A nanobody against the cystatin domain of cHLP-A

The binder covered a surface formed by a helix, the strands beside it and a nearby loop, mostly hydrophobic in the middle and charged at the rim. The target was the fetuin-A-type cystatin domain of antihemorrhagic factor cHLP-A, and the binder was a nanobody (VHH). All structures and binding effects were computed rather than measured.

Target sequence: QLGPNMDCNTKGTKDWADIGVRYINEHKLDGYKNALNIIKIFRLLPSDGRSVIVHFKLNLLETKCHVLDPTPVENCAVRQQHNHAVEMDCNVRIIHDIATFEDEVFVKCK

Starting nanobody: ELQLVESGGGLVQAGGSLTVSCAASGFADDAFVSGWSRQAPGKERELVAAIYEPIPAIYADTVKGRFTISRDNAKNTLYLQMNSLKPEDTAMYYCAKGDMKYRRLTRYWGQGTQVTVSG

The two are predicted to dock like this:
């Protein structure tokens, strides 16, 4: 089911992860924006040639910016709780249609 | 101003080879996706090849093994090497880039370069 693990430290893997981060922050009704901390896994999944399907696991840090704050998340300070950053791990799958550039994004966070 | 300019098209005999290229200007960052599409008379535009970093290049089944997409980031230029050309490859070839700004993907297209395969 899962393809080989790929290099998580490229500009391209960050761009894919940023799609996921945007989706996560845009679909929160309340609370704080989450910033990308670590890309733990990046895998290409098999497809029928009409889509690119990627799966990645992200470690995110909660920021001080509320989700309605227009400040870009990369400019938001990391929020502290009990002298520790508030972390969240998310599994993300993106189905990217090659012809339309539309994305279907699936997220499961802990 | 964002611009994509294709070049290198022309007339070639069946079985021959041709390289088309695409010069990009005005892009602030490396494109998220770079690719080639083509449109033959009376047909819909179809994907030929695409690069989504860090994913291996993606090719239409009709060109696999014959065409190679590549790019030179220093020159901001995308290439399509076409070998073992067939009359069915005759089409206008378009360069495309998807640019990622503010975590949103925007598509840009060039004006095209004609490839005609005779024979």
């Amino acid at each position: 089911q899962l393809g080989p693990n790929m290099d998580c430290n490229t500009k391209g893997t960050k761009d894919w992860a940023d799609i996921g981060v945007r989706y996560i922050n845009e679909h929160k009704l309340d609370g704080y924006k989450n910033a990308l901390n670590i890309i733990k896994i990046f895998r290409l999944l098999p497809s029928d040639g009409r889509s690119v399907i990627v799966h990645f696991k992200l470690n995110l840090l909660e920021t001080k910016c509320h989700v309605l704050d227009p400040t870009p998340v990369e400019n938001c300070a990391v929020r502290q709780q009990h002298n520790h950053a508030v972390e969240m791990d998310c599994n993300v799958r993106i189905i990217h249609d090659i012809a339309t550039f539309e994305d279907e994004v699936f997220v499961k966070c802990k | 101003e964002l611009q994509l300019v294709e070049s290198g098209g022309g007339l070639v005999q069946a079985g021959g080879s041709l390289t088309v290229s695409c010069a990009a200007s005005g892009f602030a960052d490396d494109a998220f996706v770079s690719g080639w599409s083509r449109q033959a008379p009376g047909k819909e535009r179809e994907l030929v090849a695409a690069i989504y970093e860090p994913i291996p290049a993606i090719y239409a089944d009709t060109v696999k093994g014959r065409f190679t997409i590549s790019r030179d980031n220093a020159k901001n230029t995308l290439y399509l090497q076409m070998n073992s050309l067939k009359p069915e490859d005759t089409a206008m070839y378009y360069c495309a880039k998807g640019d990622m700004k503010y975590r949103r993907l925007t598509r840009y297209w060039g004006q095209g370069t004609q490839v005609t395969v005779s024979g």

Numbering ran sequentially along each chain, without an antibody scheme. Each mutation was made on the working design, the best one so far.

1. Tyr52→Trp in CDR2 lowered predicted affinity. The tyrosine had lain against target Trp16, Val52 and His96 and hydrogen-bonded to the histidine. The larger indole may have fitted poorly there, although the variant could not be placed reliably on the target.

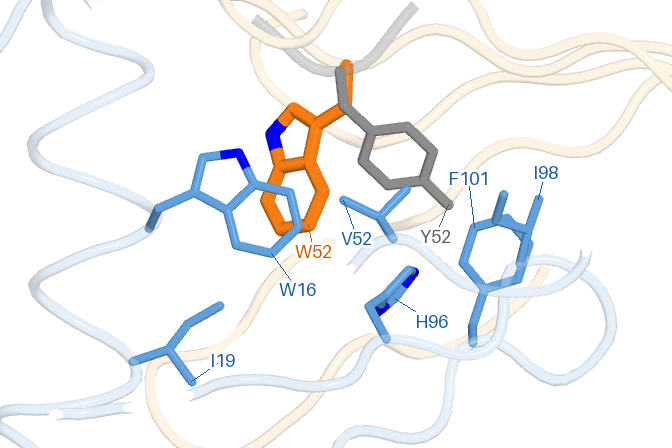
Tyr52→Trp, with the old side chain in gray, the new one in orange and target residues, including Trp16, Val52 and His96, in blue. Each close-up shows one of several predicted models, with close polar atoms joined by dashes; the text goes by what most predictions agree on, which may be fewer bonds.

2. Arg107→Lys in CDR3 was expected to fall behind the working design. The arginine had hydrogen-bonded to the backbone of target Ala99 and rested on Thr100 and Phe101 of the target. Lysine keeps the charge but lacks the flat guanidinium group, a plausible cost that its uncertain model could not confirm.

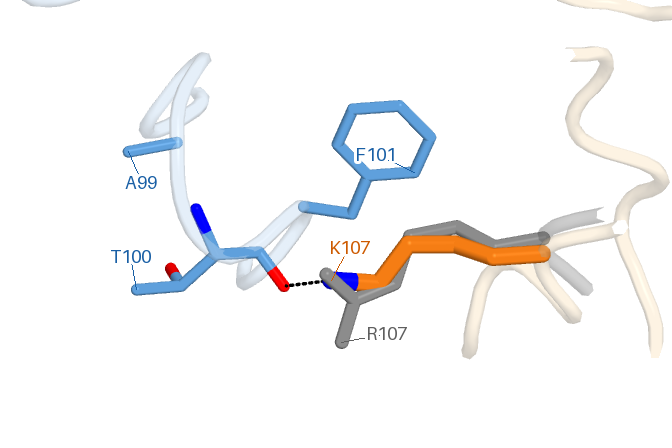
Arg107→Lys beside target Ala99, Thr100 and Phe101.

3. In simulations, the CDR2 variant Ile55→Phe was predicted to bind less favorably than the working design. The isoleucine had touched target Trp16 and Leu44. No dependable pose emerged with phenylalanine, so the contacts left the loss unexplained.

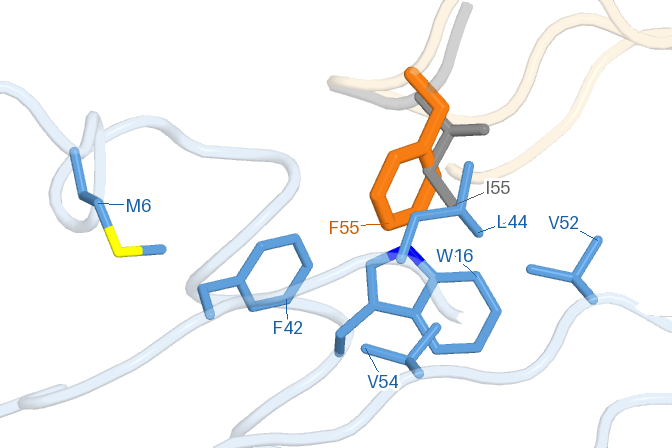
Ile55→Phe with target residues including Trp16, Phe42 and Leu44.

4. Predicted affinity went down for Tyr102→Trp in CDR3. The tyrosine had made no lasting contact with the target, and the variant's placement was uncertain. An indirect effect on loop shape was one possibility.

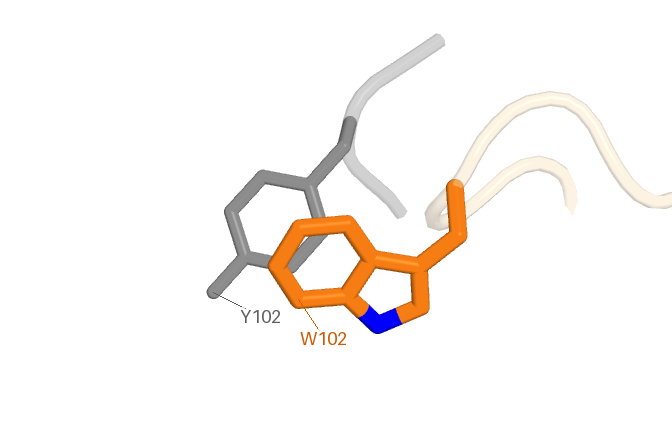
Tyr102→Trp, with no target residue near enough to draw.

5. Tyr52→Ser was expected to come out level with the working design. It removed the CDR2 ring that had met target Trp16, Val52 and His96, and gave no trustworthy pose. The position seemed to tolerate shrinking better than enlargement, for reasons the contacts did not show. Tyrosine stayed.

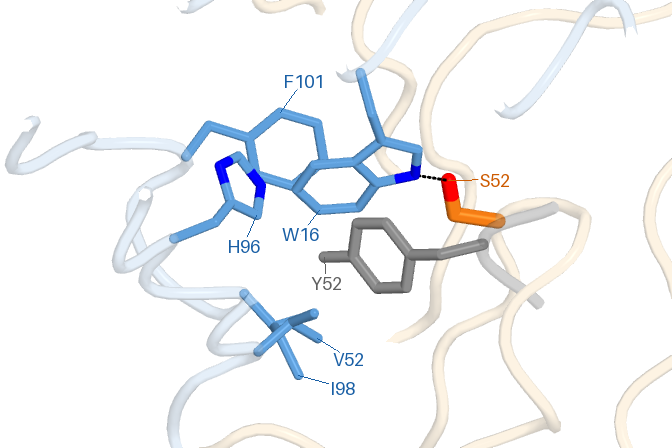
Tyr52→Ser among target Trp16, Val52, His96, Ile98 and Phe101.

6. The modelled Asp29→Glu variant bound as favorably as the working design and was not kept. This CDR1 aspartate had only grazed target Lys11, and glutamate found no regular partner. Elsewhere, binder Pro54 reached target Met6 and binder Ile55 reached target Phe42, perhaps offsetting a lost backbone hydrogen bond from binder Glu53 to target Trp16.

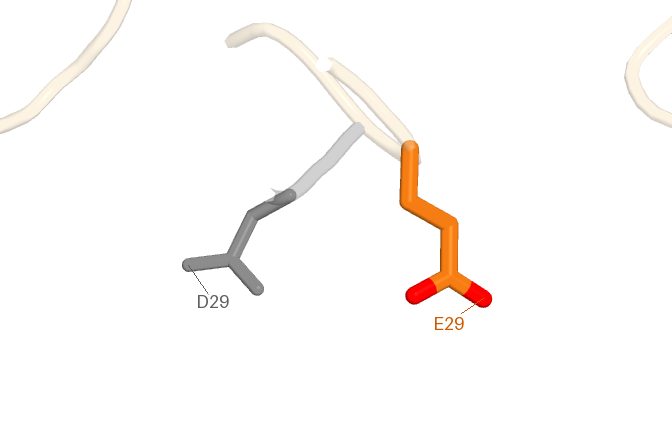
Asp29→Glu, with the old binder overlaid on the new pose and no target residue near enough to draw.

7. Predicted affinity stayed about the same with Phe32→Leu in CDR1. The ring had covered Asp15, Trp16 and Ile19 on the target helix. Leucine may have offered similar hydrophobic cover, but its binding mode was unresolved, and the working design was unchanged.

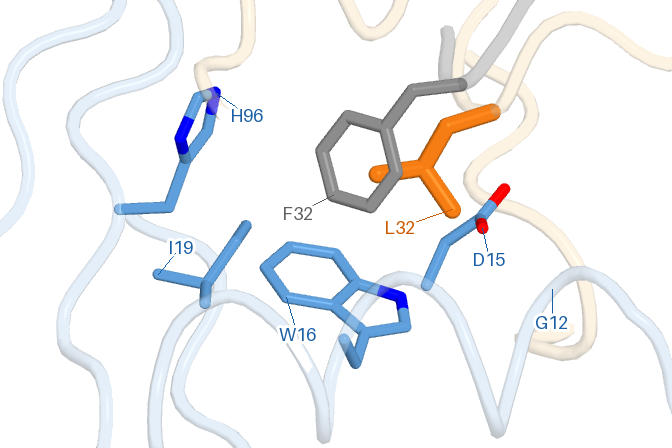
Phe32→Leu with target residues including Asp15, Trp16 and Ile19.

8. Arg103→Asp in CDR3 was predicted to tie with the working design. Salt bridges to target Asp18 and Glu74 gave way to like charges at close range, while packing and a backbone hydrogen bond with target Arg22 survived. Binder Pro54 and Tyr102 gained contacts with target Met6 and Pro72, respectively. Either these compensated or the salt bridges contributed little. Arginine stayed.

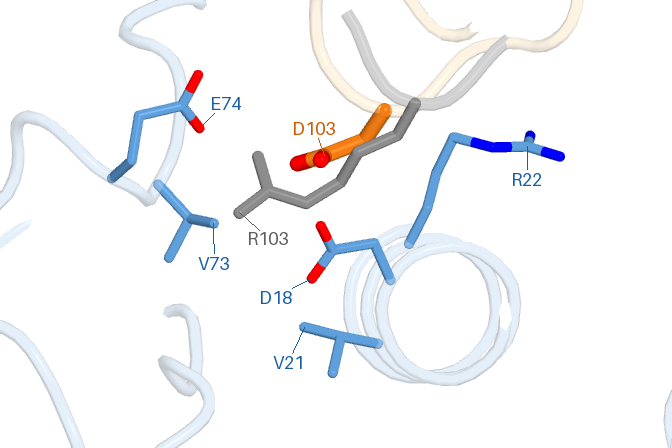
Arg103→Asp with target residues including Asp18, Arg22 and Glu74.

9. With Asp29→Tyr, computed binding was less favorable than for the working design. A bulky ring replaced a small CDR1 acid that had scarcely reached target Lys11. Since glutamate had been tolerated, the loop may have preferred an acid, though the variant gave no reliable structure to check.

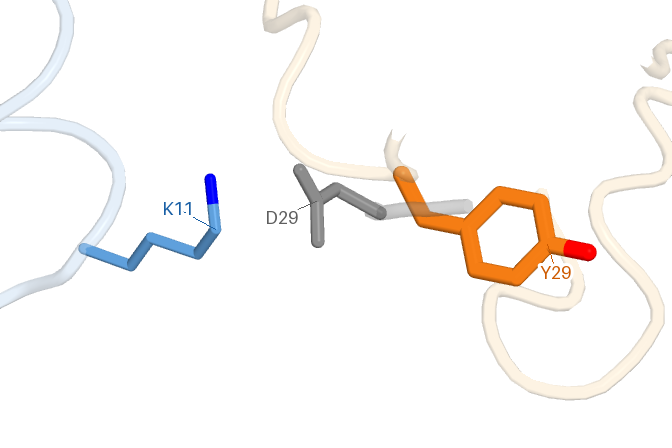
Asp29→Tyr near target Lys11.

10. Val33→Met in CDR1 raised predicted affinity. Both side chains leaned on target Phe101, but the longer, flexible methionine probably fitted the aromatic ring better. Binder Arg107 also gained a hydrogen bond to the backbone of target Ile98, and binder Pro54 met target Met6. This variant became the working design.

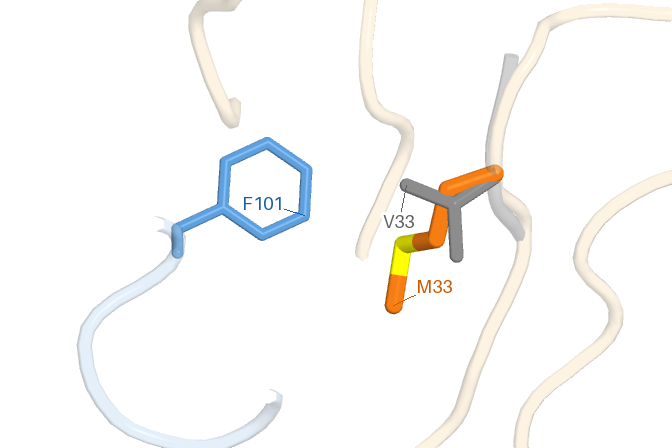
Val33→Met beside target Phe101.

11. Ile55→Phe, now made alongside Met33, was expected to come out ahead of the working design. Isoleucine had reached only target Trp16 and Leu44, whereas the ring added target Met6, Phe42, Val52 and Val54, apparently filling a hydrophobic pocket. Binder Pro54 lost its contact with target Met6. The same mutation had fared worse in variant 3, so its benefit seemed to depend on binder position 33. Phe55 was carried forward.

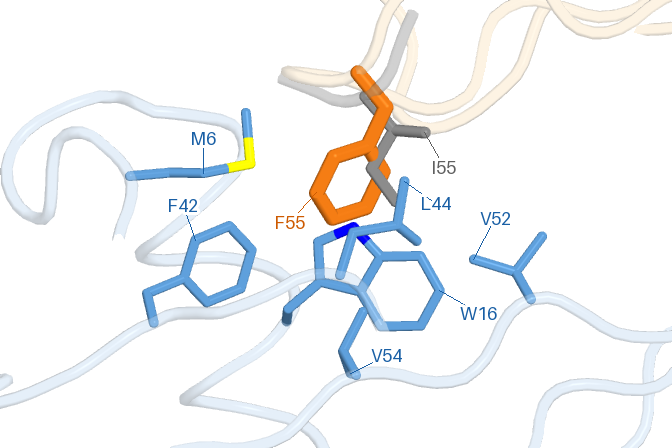
Ile55→Phe among target Met6, Trp16, Phe42, Leu44, Val52 and Val54.

12. Phe32→Leu, repeated on the Val33→Met/Ile55→Phe background, was predicted to bind more favorably than the working design. Leucine kept the contacts with target Asp15 and Trp16 and exchanged target Ile19 for Gly12, while binder Pro54 shifted from target Gly12 to Thr13. Given the tie in variant 7, the smaller side chain may have suited the helix better only after one or both earlier changes. Leu32 joined the working design.

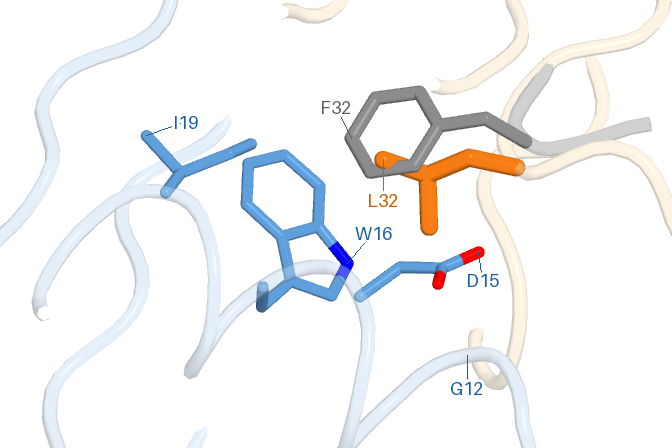
Phe32→Leu against target Gly12, Asp15, Trp16 and Ile19.

13. Arg103→Tyr left predicted affinity about the same and was not adopted. Tyrosine lost both salt bridges but lay against target Asp18, Arg22, Val73 and Glu74, hydrogen-bonding to the last and keeping the backbone bond to Arg22. Several contacts shifted in the other two CDRs as well. As in variant 8, a positive charge appeared dispensable here.

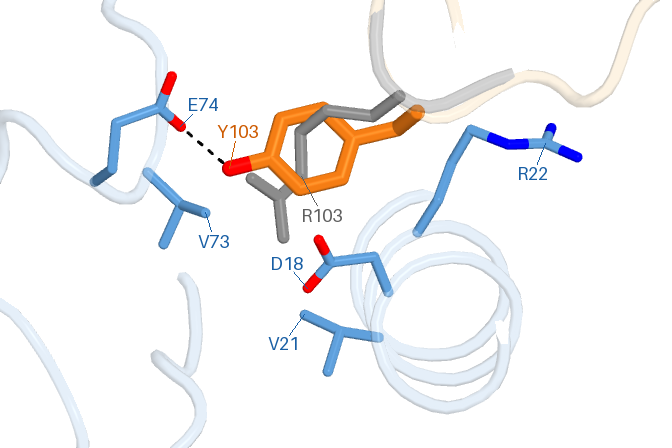
Arg103→Tyr among target Asp18, Val21, Arg22, Val73 and Glu74.

14. Gly98→Leu in CDR3 was expected to fall far behind the working design. The glycine had only brushed target Phe101, and the variant found no convincing pose. The loop may have lacked room for a side chain, or needed a backbone shape that glycine adopts easily.

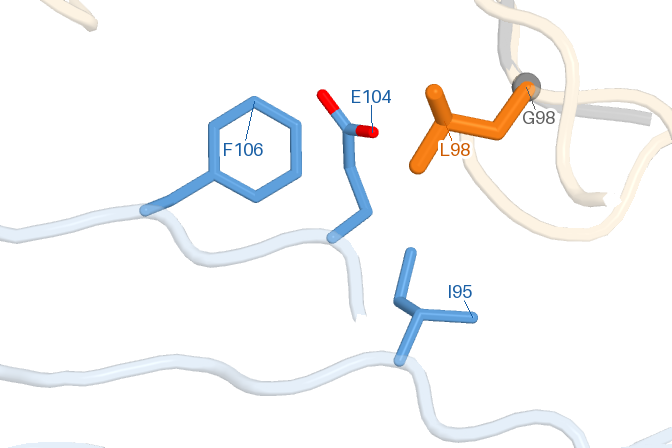
Gly98→Leu, with the old binder overlaid on the new pose, near target Ile95, Glu104 and Phe106.

15. In the modelled complex, the CDR2 variant Glu53→His bound less favorably than the working design. Histidine retained the backbone hydrogen bond to target Trp16, added a hydrogen bond to target Thr10 and touched target Gly12. These gains did not explain the decline, and glutamate stayed.

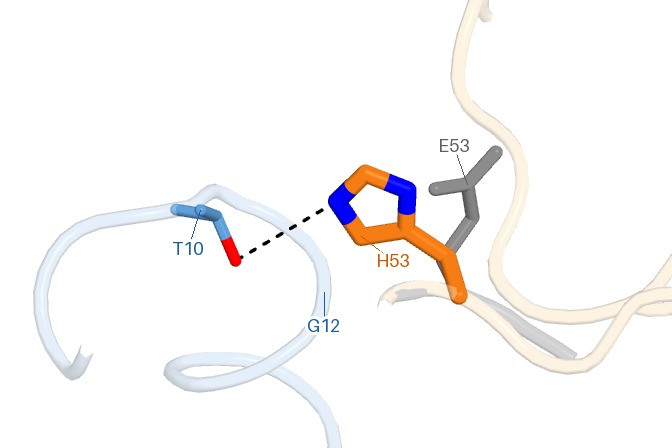
Glu53→His beside target Thr10 and Gly12.

16. Predicted affinity dropped sharply with Leu32→Ser. The CDR1 leucine had covered target Gly12, Asp15 and Trp16, while the serine variant could not be positioned with confidence. A small polar side chain probably could not supply the hydrophobic cover that leucine or phenylalanine gave the helix.

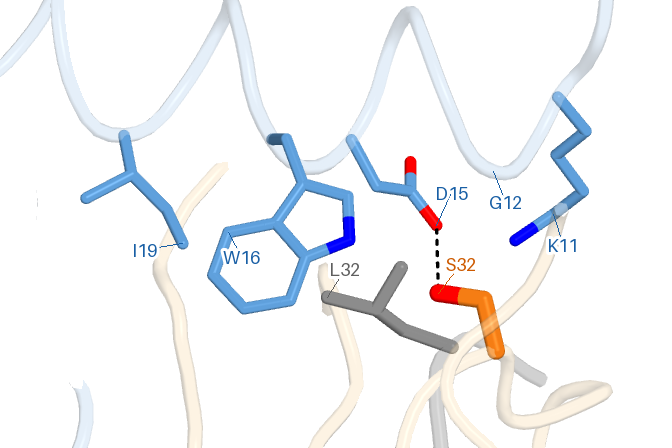
Leu32→Ser with target residues including Gly12, Asp15 and Trp16.

17. Phe55→Val was predicted to trail the working design by a wide margin. Of the pocket that the ring had occupied, valine reached only target Leu44. Among other rearrangements, binder Leu32 lost target Gly12 and binder Arg103 lost its backbone hydrogen bond to target Arg22. Valine was probably too short to fill the space.

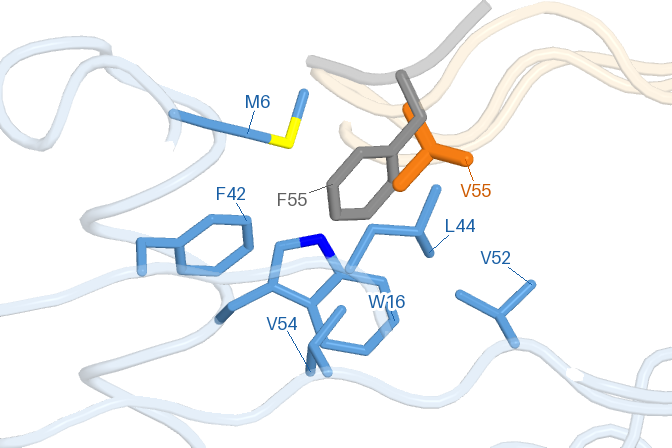
Phe55→Val among target Met6, Trp16, Phe42, Leu44, Val52 and Val54.

The best design was variant 12, carrying Val33→Met/Ile55→Phe/Phe32→Leu. Its predicted binding was far better than that of the starting nanobody, and its interface was modelled with confidence.

Final nanobody: ELQLVESGGGLVQAGGSLTVSCAASGFADDALMSGWSRQAPGKERELVAAIYEPFPAIYADTVKGRFTISRDNAKNTLYLQMNSLKPEDTAMYYCAKGDMKYRRLTRYWGQGTQVTVSG

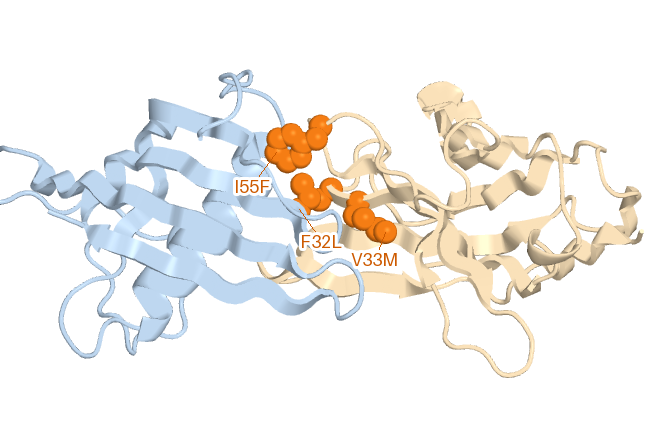
The whole final complex, with the target in pale blue, the binder in pale orange and the side chains changed from the start as orange spheres.

The predictions favored a binder that fitted hydrophobic side chains around target Trp16 and Phe101. That meant methionine at binder position 33 against target Phe101, phenylalanine at 55 in the pocket beside target Trp16, and leucine at 32 on the helix. The last two helped only in designs that already carried Met33, so a mutation set aside once could be worth retrying.

Binder Leu47, Tyr52, Pro54, Met100 and Leu105 extended this nonpolar surface, although serine at 52 had been tolerated in the starting design. Arginine at binder position 107, hydrogen-bonded to the backbone of the target loop, was preferred to lysine. Binder position 103 accepted basic, acidic and aromatic side chains, all of which kept the backbone hydrogen bond to target Arg22.

The predictions weighed most heavily against a small polar residue at binder position 32, a short side chain at 55 and leucine in place of Gly98. They also disfavored tryptophan at binder positions 52 and 102, tyrosine at 29 and histidine at 53, the last despite its added contacts.